# Reading the interface between a minibinder and a DUF1810 protein

A phenylalanine sits in a loop of our target, a bacterial DUF1810 domain-containing protein, offering its aromatic ring to a binder. What should a binder place against that ring and the surface around it?

The target sequence: MTDTFNLDRFLTAQERDYAAALSELGTGFKASHWIWYIFPQHVDLGRSATARLYGIASLQEAAAYFHHPVLGARLIEATEAALASGVTDPTALFGSPDDLKVRSCLTLFLEVEPGEETLARALTTFYGGRRDEKTLDLLYPDRVAEGDGDDDGPSAQLTEKARHSDQKAGNPSHEANGSEATLKS

The starting design, an 89-residue minibinder: SDEVDFLEEEIEWLIHRAKEVRRKARRRRRRRRSSSRRVRRLLRRGRSVVRMLRRRKRRRRRSPSSRKKAEIRELLAELRSLVISLARQ

Predicted structure:
């Protein structure tokens, strides 16, 4: 079959940097700039030409990436290396704003394979299990459209699937913790 | 070109990473002053290269020569080494 999504762009980029990325992750300090094609995020989160080039445009593309025998295996291996470093502060490990890109990446691929154990552990370890709401809004636009103006107020229950603070009933994308420090790229 | 855009982004990223690490070191506040001067000089070189690359792009000039690209990659290696050195302090 042809490479419908041009996943080869990720393989080509990784030829230069994957070994270095793995080494840096294992030591607990990201020291070179490889985030876009090692921990890819949704294309519409990126502002730079490079971020858009390596952005993933759909859940279907994310599934193809994850099931790719090299790319999927490398995402898991890189995530395992980050976990094995012992550094749990994602800003210290990845730097700002790359720490937010990793959260977006983990959120995206956990929508492809919700039971993936390594990615789930990373989301818990680095981000307290909190998914990136901007990624979910991009993947599931219907969760935003009909309910945006219907504010029931914050739920007192933190166990509600819709989650809440005084600003959010299950989509906290417009509260302060939903802001991303992607001020530049 | 894509390669030149990538080099520009990487330099800016390394400058940002260096500043981030320096800010954490200042909270602990006891860095040597000679180290600080060397850091500032290298960051200034990085910013100068970024300005040059942006000027060439704005003027629609051809990509830098292979020799110039090699010089830029050498600067990237120095910046990366600086970032690592700062993090280990």
């Amino acid at each position: 079959m042809t490479d419908t999504f041009n996943l080869d762009r990720f393989l080509t980029a990784q030829e230069r940097d994957y070994a270095a990325a793995l080494s840096e992750l294992g030591t607990g300090f990201k020291a070179s700039h490889w985030i876009w094609y090692i921990f890819p995020q949704h294309v519409d989160l990126g502002r730079s030409a490079t971020a858009r080039l390596y952005g993933i445009a759909s859940l279907q593309e994310a599934a193809a990436y994850f099931h790719h025998p090299v790319l999927g295996a490398r995402l898991i291996e890189a995530t395992e290396a980050a976990l094995a470093s012992g550094v749990t502060d994602p800003t210290a490990l990845f730097g700002s704003p790359d720490d937010l890109k990793v959260r977006s990446c983990l959120t995206l691929f956990l929508e492809v394979e919700p039971g993936e154990e390594t990615l789930a552990r990373a989301l818990t370890t680095f981000y307290g299990g909190r998914r990136d709401e901007k990624t979910l809004d991009l993947l599931y636009p219907d969760r935003v459209a009909e309910g945006d103006g219907d504010d029931d107020g914050p739920s007192a229950q933190l166990t509600e699937k819709a989650r809440h603070s005084d600003q959010k009933a299950g989509n906290p994308s417009h509260e302060a913790n939903g802001s991303e420090a992607t001020l530049k790229s | 070109s894509d390669e030149v855009d990538f080099l520009e982004e990487e330099i800016e990223w390394l400058i940002h990473r260096a500043k981030e690490v320096r800010r954490k070191a200042r909270r602990r506040r006891r860095r040597r002053r000679s180290s600080s001067r060397r850091v500032r000089r290298l960051l200034r070189r990085g910013r100068s290269v970024v300005r040059m690359l942006r000027r060439r792009k704005r003027r629609r000039r051809r990509s830098p020569s292979s020799r110039k690209k090699a010089e830029i990659r050498e600067l990237l290696a120095e910046l990366r080494s600086l970032v690592i050195s700062l993090a280990r302090q």

All structures and binding outcomes here are computational estimates, and none has been measured.

The binder's first helix lies across the site, while its third helix meets target Phe29 and Ala31. Each variant is made from, and compared with, the best design so far, which we call the parent sequence.

## The middle of the first helix and the Phe29 loop

What happens if binder Arg17 goes to Leu and Val83 to Met? Computed binding drops steeply, and no reliable pose emerges. In the parent, both residues rest on target Phe29, and Arg17 also hydrogen-bonds to the backbone of target Lys30, Ala92 and Leu93. A leucine side chain cannot donate such bonds, a likely cause, though the longer methionine may contribute.

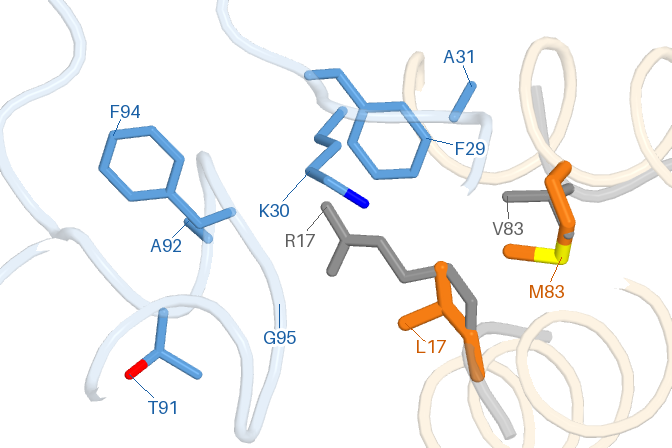
Arg17 to Leu and Val83 to Met, overlaid on the parent pose near target Phe29, Lys30 and Ala92, with old side chains gray, new ones orange and target residues blue. Here and below, any dashes link polar atoms that lie close in one sampled model; the discussion ignores those that don't recur across predictions.

What about Arg17 to Thr, with Ala87 to Tyr in the third helix? This pair is predicted to impair binding severely, leaving the binder's position uncertain. Threonine is polar but probably too short to reach the backbone that arginine engages. Tyrosine also brings a large ring to where a methyl group meets target Phe29, so either change could be costly.

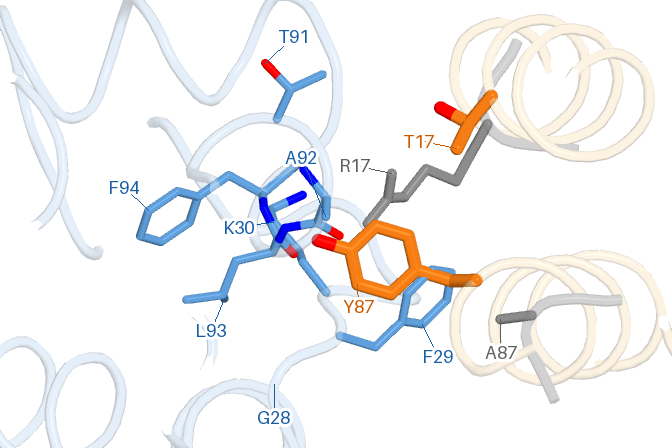
Arg17 to Thr and Ala87 to Tyr, placed on the parent pose beside target Phe29, Lys30 and Leu93.

How does the binder fare with Trp13 to Asp and Arg17 to Ile? It underperforms badly in silico and has no dependable pose. The parent's Trp13 lies along target Lys30 through His33 and hydrogen-bonds to target Asp98. Aspartate gives up that broad surface and may repel Asp98, while isoleucine lacks arginine's hydrogen-bond donors.

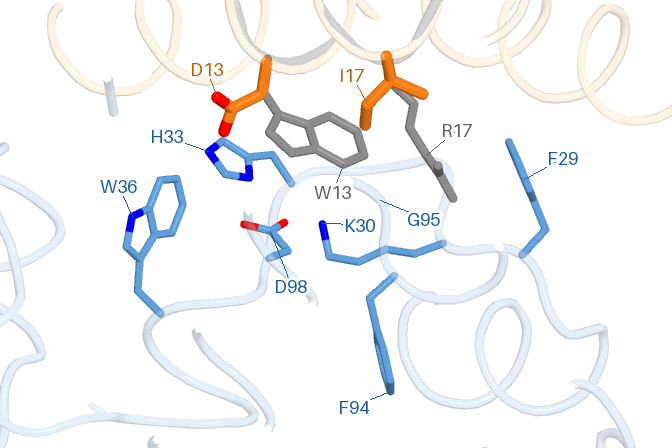
Trp13 to Asp and Arg17 to Ile, overlaid on the parent pose with target Phe29, His33 and Asp98.

## The glutamates of the first helix

Suppose we change Glu10 to Pro and Glu74 to Ala: what follows? Predicted affinity is essentially unchanged, and the parent sequence stays. Glu10 leans on target His33, which proline only grazes, while position 74, in the third helix, has no lasting target contact either way. Proline usually strains a helix, so the tolerance is surprising, but the His33 contact seems to matter little here.

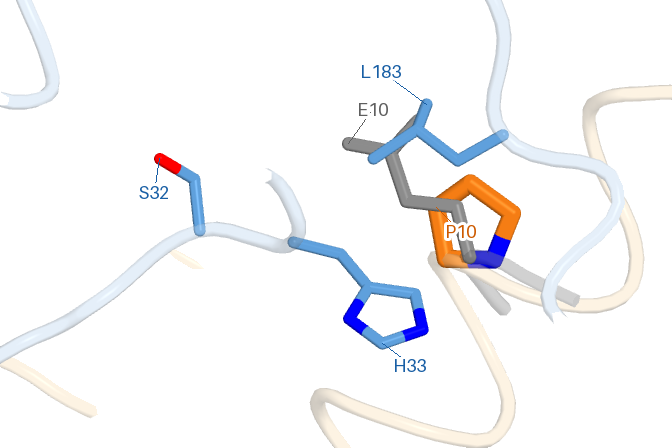
Glu10 to Pro beside target Ser32 and His33.

What comes of Glu9 to Lys together with Val21 to Ala? Predicted affinity decreases sharply, and the binder cannot be placed with confidence. Glu9 accepts hydrogen bonds from target Ser48 and Thr50, a job that lysine's ammonium group cannot do. Alanine also offers target Phe29 less surface than valine does, and the two effects cannot be separated.

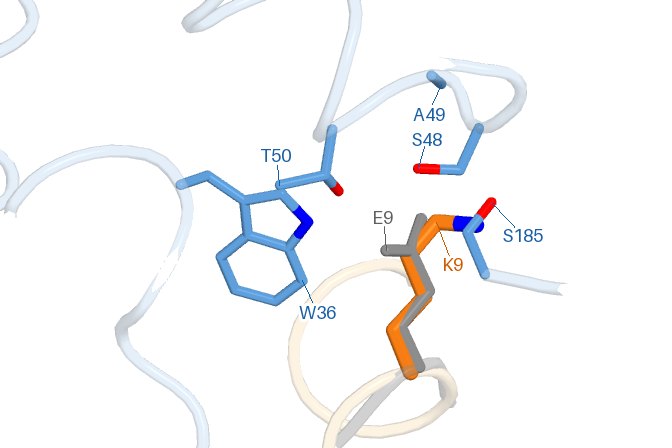
Glu9 to Lys, set on the parent pose near target Trp36, Ser48 and Thr50.

Where do Glu9 to Pro and Glu20 to Asp take the design? Computed binding goes down a long way. Pro9 loses the bonds to target Ser48 and Thr50 and merely brushes His33. Glu20 lies against target Gly95 and bonds to the Ser96 backbone, whereas aspartate, one carbon shorter, hardly reaches Ser96. A new bond from binder Glu10 to the target's His33 backbone evidently does not compensate.

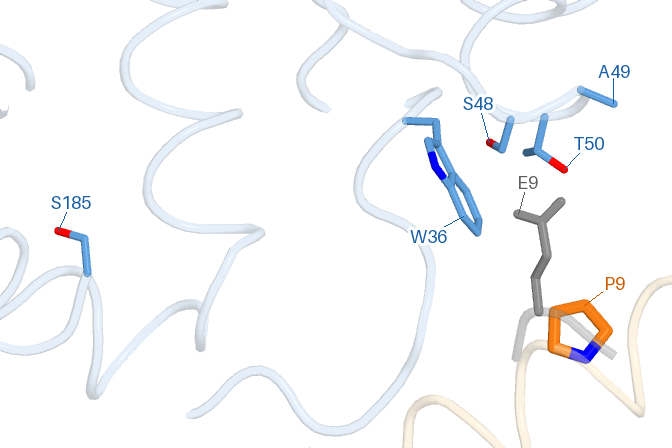
Glu9 to Pro with target Trp36, Ser48 and Thr50.

What is the net effect of Glu20 to Thr and Arg80 to Lys? The variant underperforms in silico. On the third helix, Lys80 forms a salt bridge with target Glu24 and settles against Ala31 and Ser32, which arginine only skims. Thr20, however, loses hold of target Gly95 and Ser96, and that loss plausibly outweighs the gain.

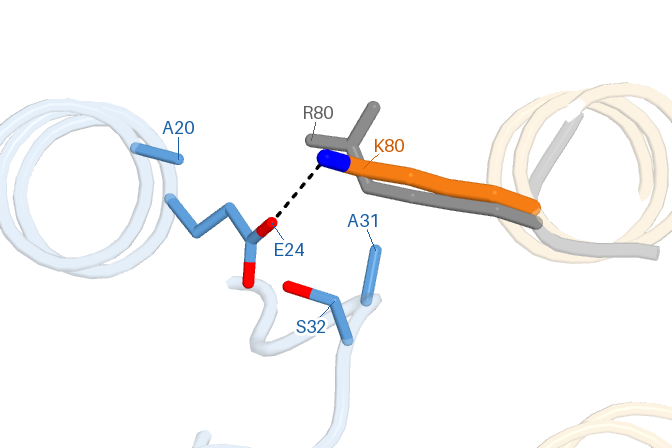
Arg80 to Lys near target Glu24, Ala31 and Ser32.

How are two hydrophobic changes received, Glu9 to Ile and Glu10 to Trp? They are predicted to diminish binding greatly, with no trustworthy pose. Isoleucine cannot bond to the hydroxyls of target Ser48 and Thr50, and tryptophan may be too bulky for the place Glu10 occupies beside target His33. The starting design is still the parent sequence.

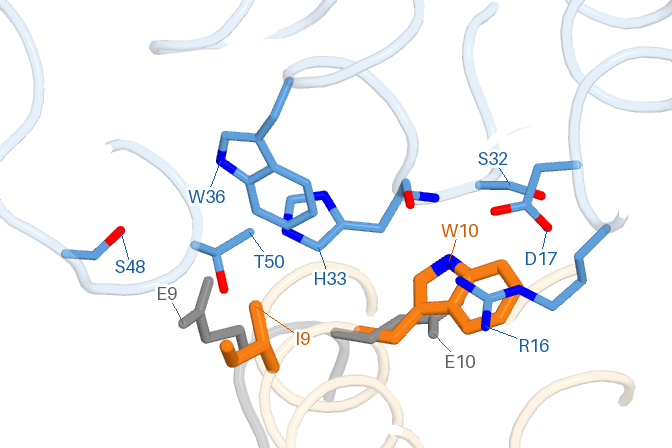
Glu9 to Ile and Glu10 to Trp among target His33, Trp36, Ser48 and Thr50.

## The flanks and centre of the site

What would you expect from Phe6 to Met and Val21 to Ile? Computed binding goes up, and both changes enter the parent sequence. Where Phe6 meets target Trp36, Met6 also reaches Thr50 and Tyr54, perhaps because a flexible chain fits this surface better than a rigid ring. Ile21 keeps valine's contact with target Phe29. Nearby, binder Asp2 now touches target Leu53, binder Asp5 touches target Ala49, and binder Glu9 adds a bond to the target's Thr50 backbone.

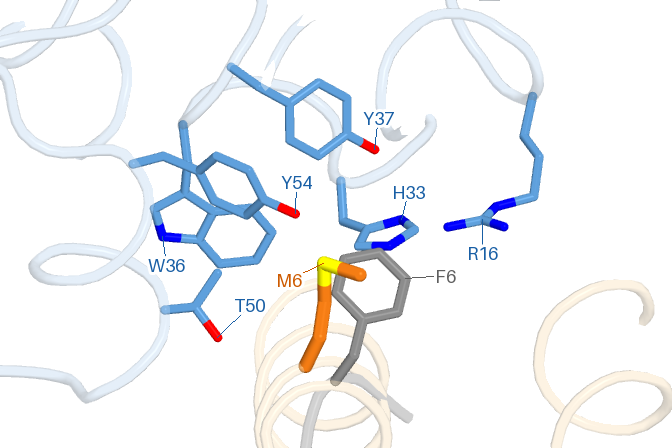
Phe6 to Met with target Trp36, Tyr37, Thr50 and Tyr54.

And Leu14 to Ser, paired with Ala87 to Lys? The pair is predicted to improve binding, and both changes are carried forward. Ser14 gives up leucine's faint contact with target Ala31, while Lys87 stays on target Phe29, where its long hydrocarbon stem and positive tip could suit an aromatic ring. Binder Met6 gains target Tyr37, and binder Trp13 loses its packing against target Asp98 but keeps the hydrogen bond. These small shifts do not reveal which change helps.

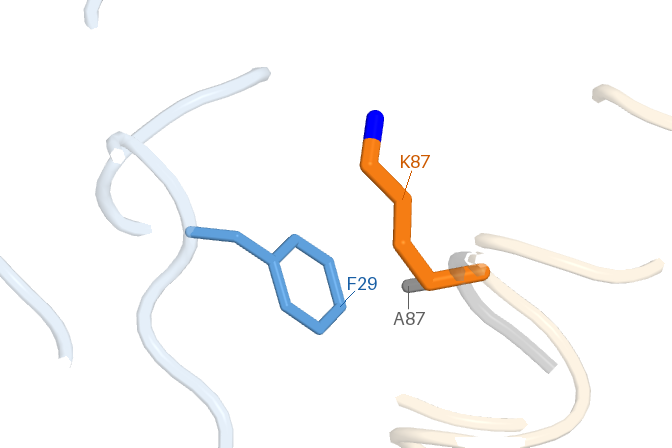
Ala87 to Lys beside target Phe29.

How does this new parent respond to Trp13 to Tyr and Val39 to Ser? Predicted affinity decreases markedly. Tyr13 finds hydrogen bonds to target Lys30 and the Phe94 backbone but loses tryptophan's contacts with Ala31 and Asp98. Binder Glu10 gains target His33, while binder Asp5 and Glu9 lose packing along target Ser48 to Thr50. Position 39, in the second helix, has no steady contact before or after, so the smaller ring at 13 is the likelier cause.

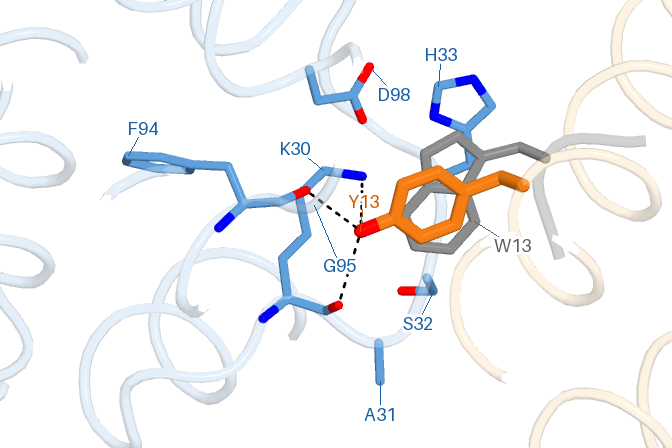
Trp13 to Tyr among target Lys30, His33, Phe94 and Asp98.

What do Arg17 to Lys and Glu20 to Arg bring? They are predicted to impair binding heavily, and the complex has no settled arrangement. Lysine keeps the charge but lacks arginine's flat, branched tip, which probably lets it span the target backbone at Lys30, Ala92 and Leu93. Arg20 also reverses the charge of the side chain that bonds to target Ser96.

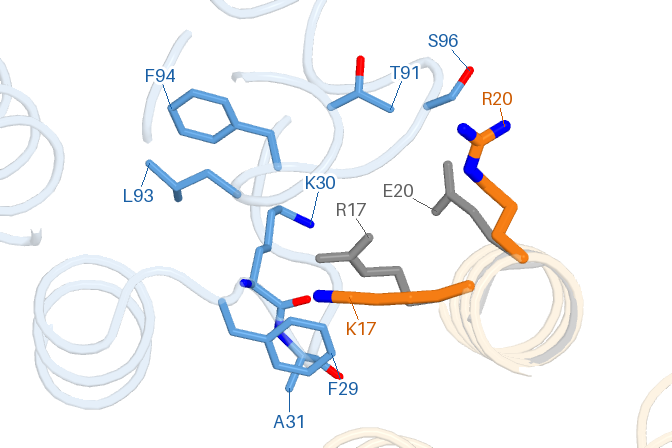
Arg17 to Lys and Glu20 to Arg, overlaid on the parent pose near target Phe29, Lys30, Leu93 and Ser96.

Which way do Asp2 to Glu and Ile21 to Val move things? Computed binding holds about level, and neither change is kept. Either acid at position 2 touches target Leu53, either branched side chain at 21 touches target Phe29, and binder Trp13 regains its packing on target Asp98. Since valine seems adequate, the earlier gain may owe more to Met6 than to Ile21, although no variant isolates it.

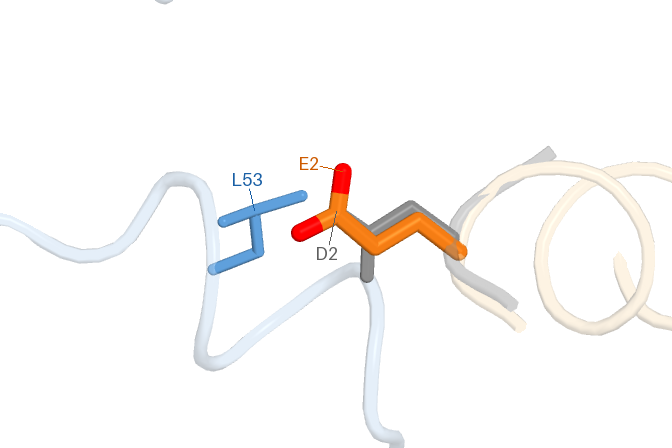
Asp2 to Glu beside target Leu53.

## The surfaces around target Phe29 and Thr50

What if Ile21 goes to Leu and Arg80 to Ser? Predicted affinity decreases. Leu21 still meets target Phe29, but the short Ser80 only grazes target Ser32, where arginine rests. Binder Met6 loses target Tyr54, binder Glu9 its packing on target Ser48, and binder His16 its bond to the target's Ser96 backbone. Although binder Glu10 gains target His33, binder Arg73 approaches the like-charged target Arg16. Together this suggests a looser fit across the site.

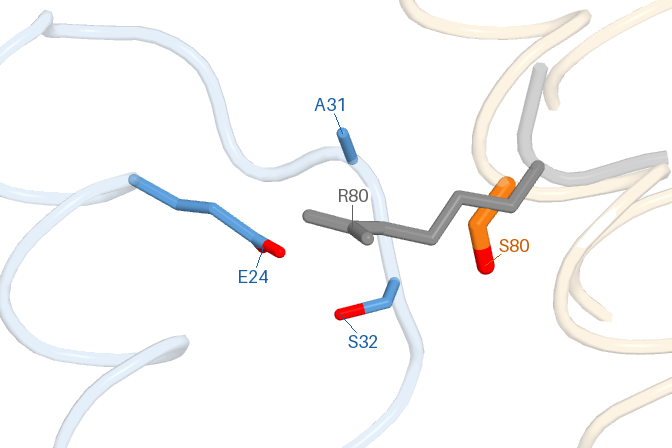
Arg80 to Ser near target Glu24, Ala31 and Ser32.

How do two rings perform, Arg17 to His and Lys24 to Tyr? The variant underperforms by a wide margin in silico and yields no convincing pose. Histidine can donate hydrogen bonds, but it probably lacks arginine's reach to the target backbone. Binder Lys24 has only a glancing contact with target Ala92, which points toward position 17 without clearing the tyrosine.

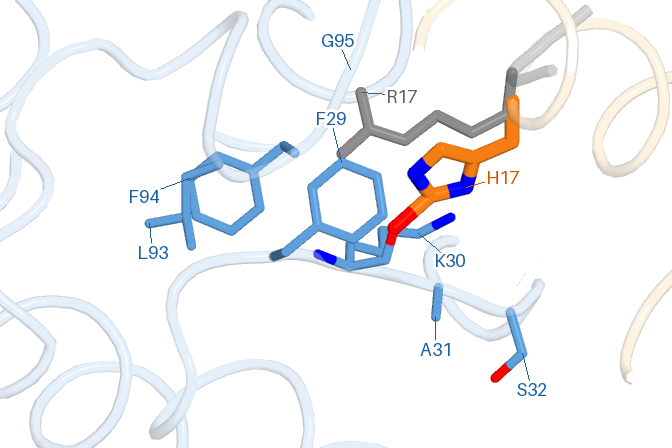
Arg17 to His with target Phe29, Lys30 and Leu93.

What happens with Glu10 to Gln and Lys87 to Gln? Computed binding falls substantially, and the pose moves. In this parent, Glu10 lies on target Trp36 and forms a salt bridge with target Arg16, despite the nearby target Asp17. Neutral Gln10 just brushes target His33, while Gln87 remains on Phe29. Binder Asp2 and Asp5 lose their contacts, and binder Glu9 its backbone bond. The lost salt bridge may matter, but Pro10 is tolerated in the starting design, so the lost charge at 87 is also a candidate.

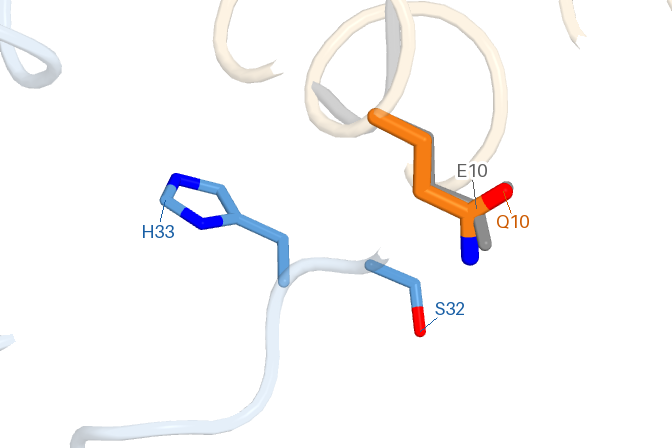
Glu10 to Gln near target Ser32 and His33, with the parent binder laid onto the new pose.

What do you predict for Arg17 to Leu with Glu20 to Gln? These changes are predicted to diminish binding drastically, and no clear pose is found. Glutamine could in principle keep a bond to the target's Ser96 backbone, but leucine cannot replace arginine's bonds to target Lys30, Ala92 and Leu93. The gains elsewhere in this parent apparently cannot cover the loss.

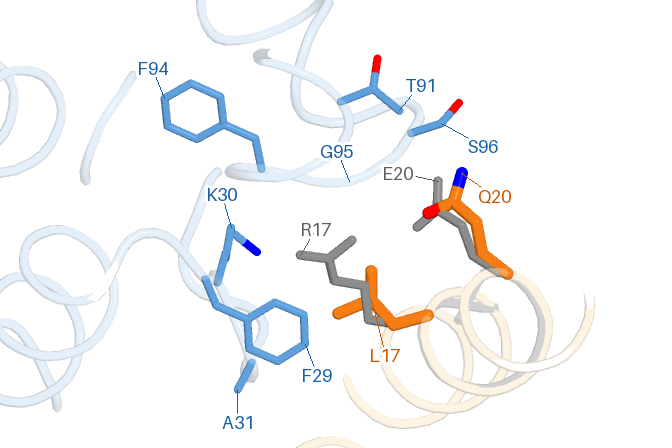
Arg17 to Leu and Glu20 to Gln, placed on the parent pose beside target Phe29, Lys30 and Ser96.

And how does Glu9 to Lys do alongside Val83 to Ile? Computed binding goes down sharply, and the binder shifts. Ile83 preserves valine's contacts with target Phe29 and Ala31. Lys9, however, loses glutamate's hydrogen bonds to target Trp36, Ser48 and Thr50 and scarcely reaches His33, while binder Asp2, Asp5 and Met6 lose target Leu53, Ala49 and Tyr54, respectively. The losses cluster around position 9, which implicates the lysine.

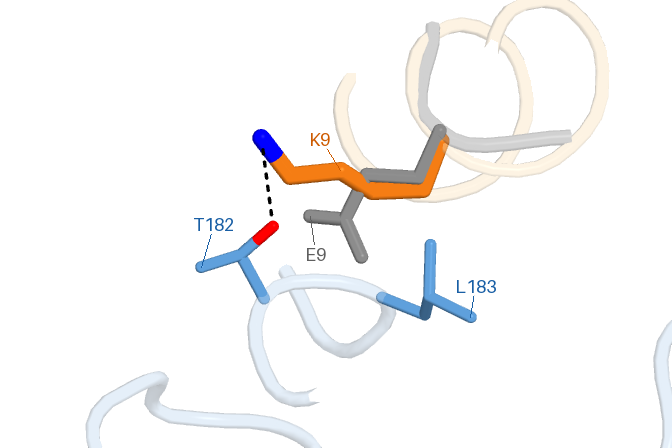
Glu9 to Lys with target Thr182 and Leu183, the parent binder being laid onto the new pose.

## The whole interface

The best design carries Phe6 to Met, Leu14 to Ser, Val21 to Ile and Ala87 to Lys. It far outperforms the starting design in silico, and its interface is predicted with confidence.

Its sequence: SDEVDMLEEEIEWSIHRAKEIRRKARRRRRRRRSSSRRVRRLLRRGRSVVRMLRRRKRRRRRSPSSRKKAEIRELLAELRSLVISLKRQ

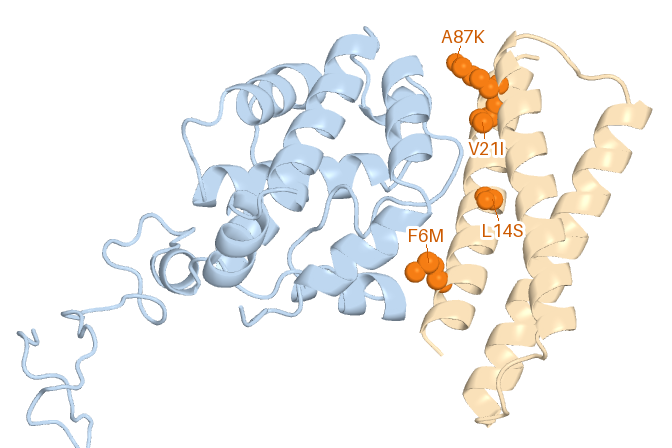
The final complex, with the target pale blue, the binder pale orange and side chains that differ from the start as orange spheres.

So what does this target want from a binder? The predictions favor a helix that presents Arg17 to the target backbone at Lys30, Ala92 and Leu93, with the broad ring of Trp13 along target Lys30 through His33. On either side, they favor long hydrogen-bond acceptors: Glu9 for target Trp36, Ser48 and Thr50, and Glu20 for the Ser96 backbone. Every variant that alters one of these four binder residues has lower computed binding, although each carries a second change.

Around that core, the predictions favor a flexible hydrophobic side chain such as Met6 among the target's aromatic residues. Target Phe29 appears well served by valine or isoleucine at binder position 21, valine at 83 and lysine at 87. With less certainty, they support keeping Glu10 and a long basic side chain at 80. They argue against shortening the core side chains, reversing their charges or trading their hydrogen bonds for plain hydrocarbon, and even swaps that preserve charge or aromatic character deserve caution.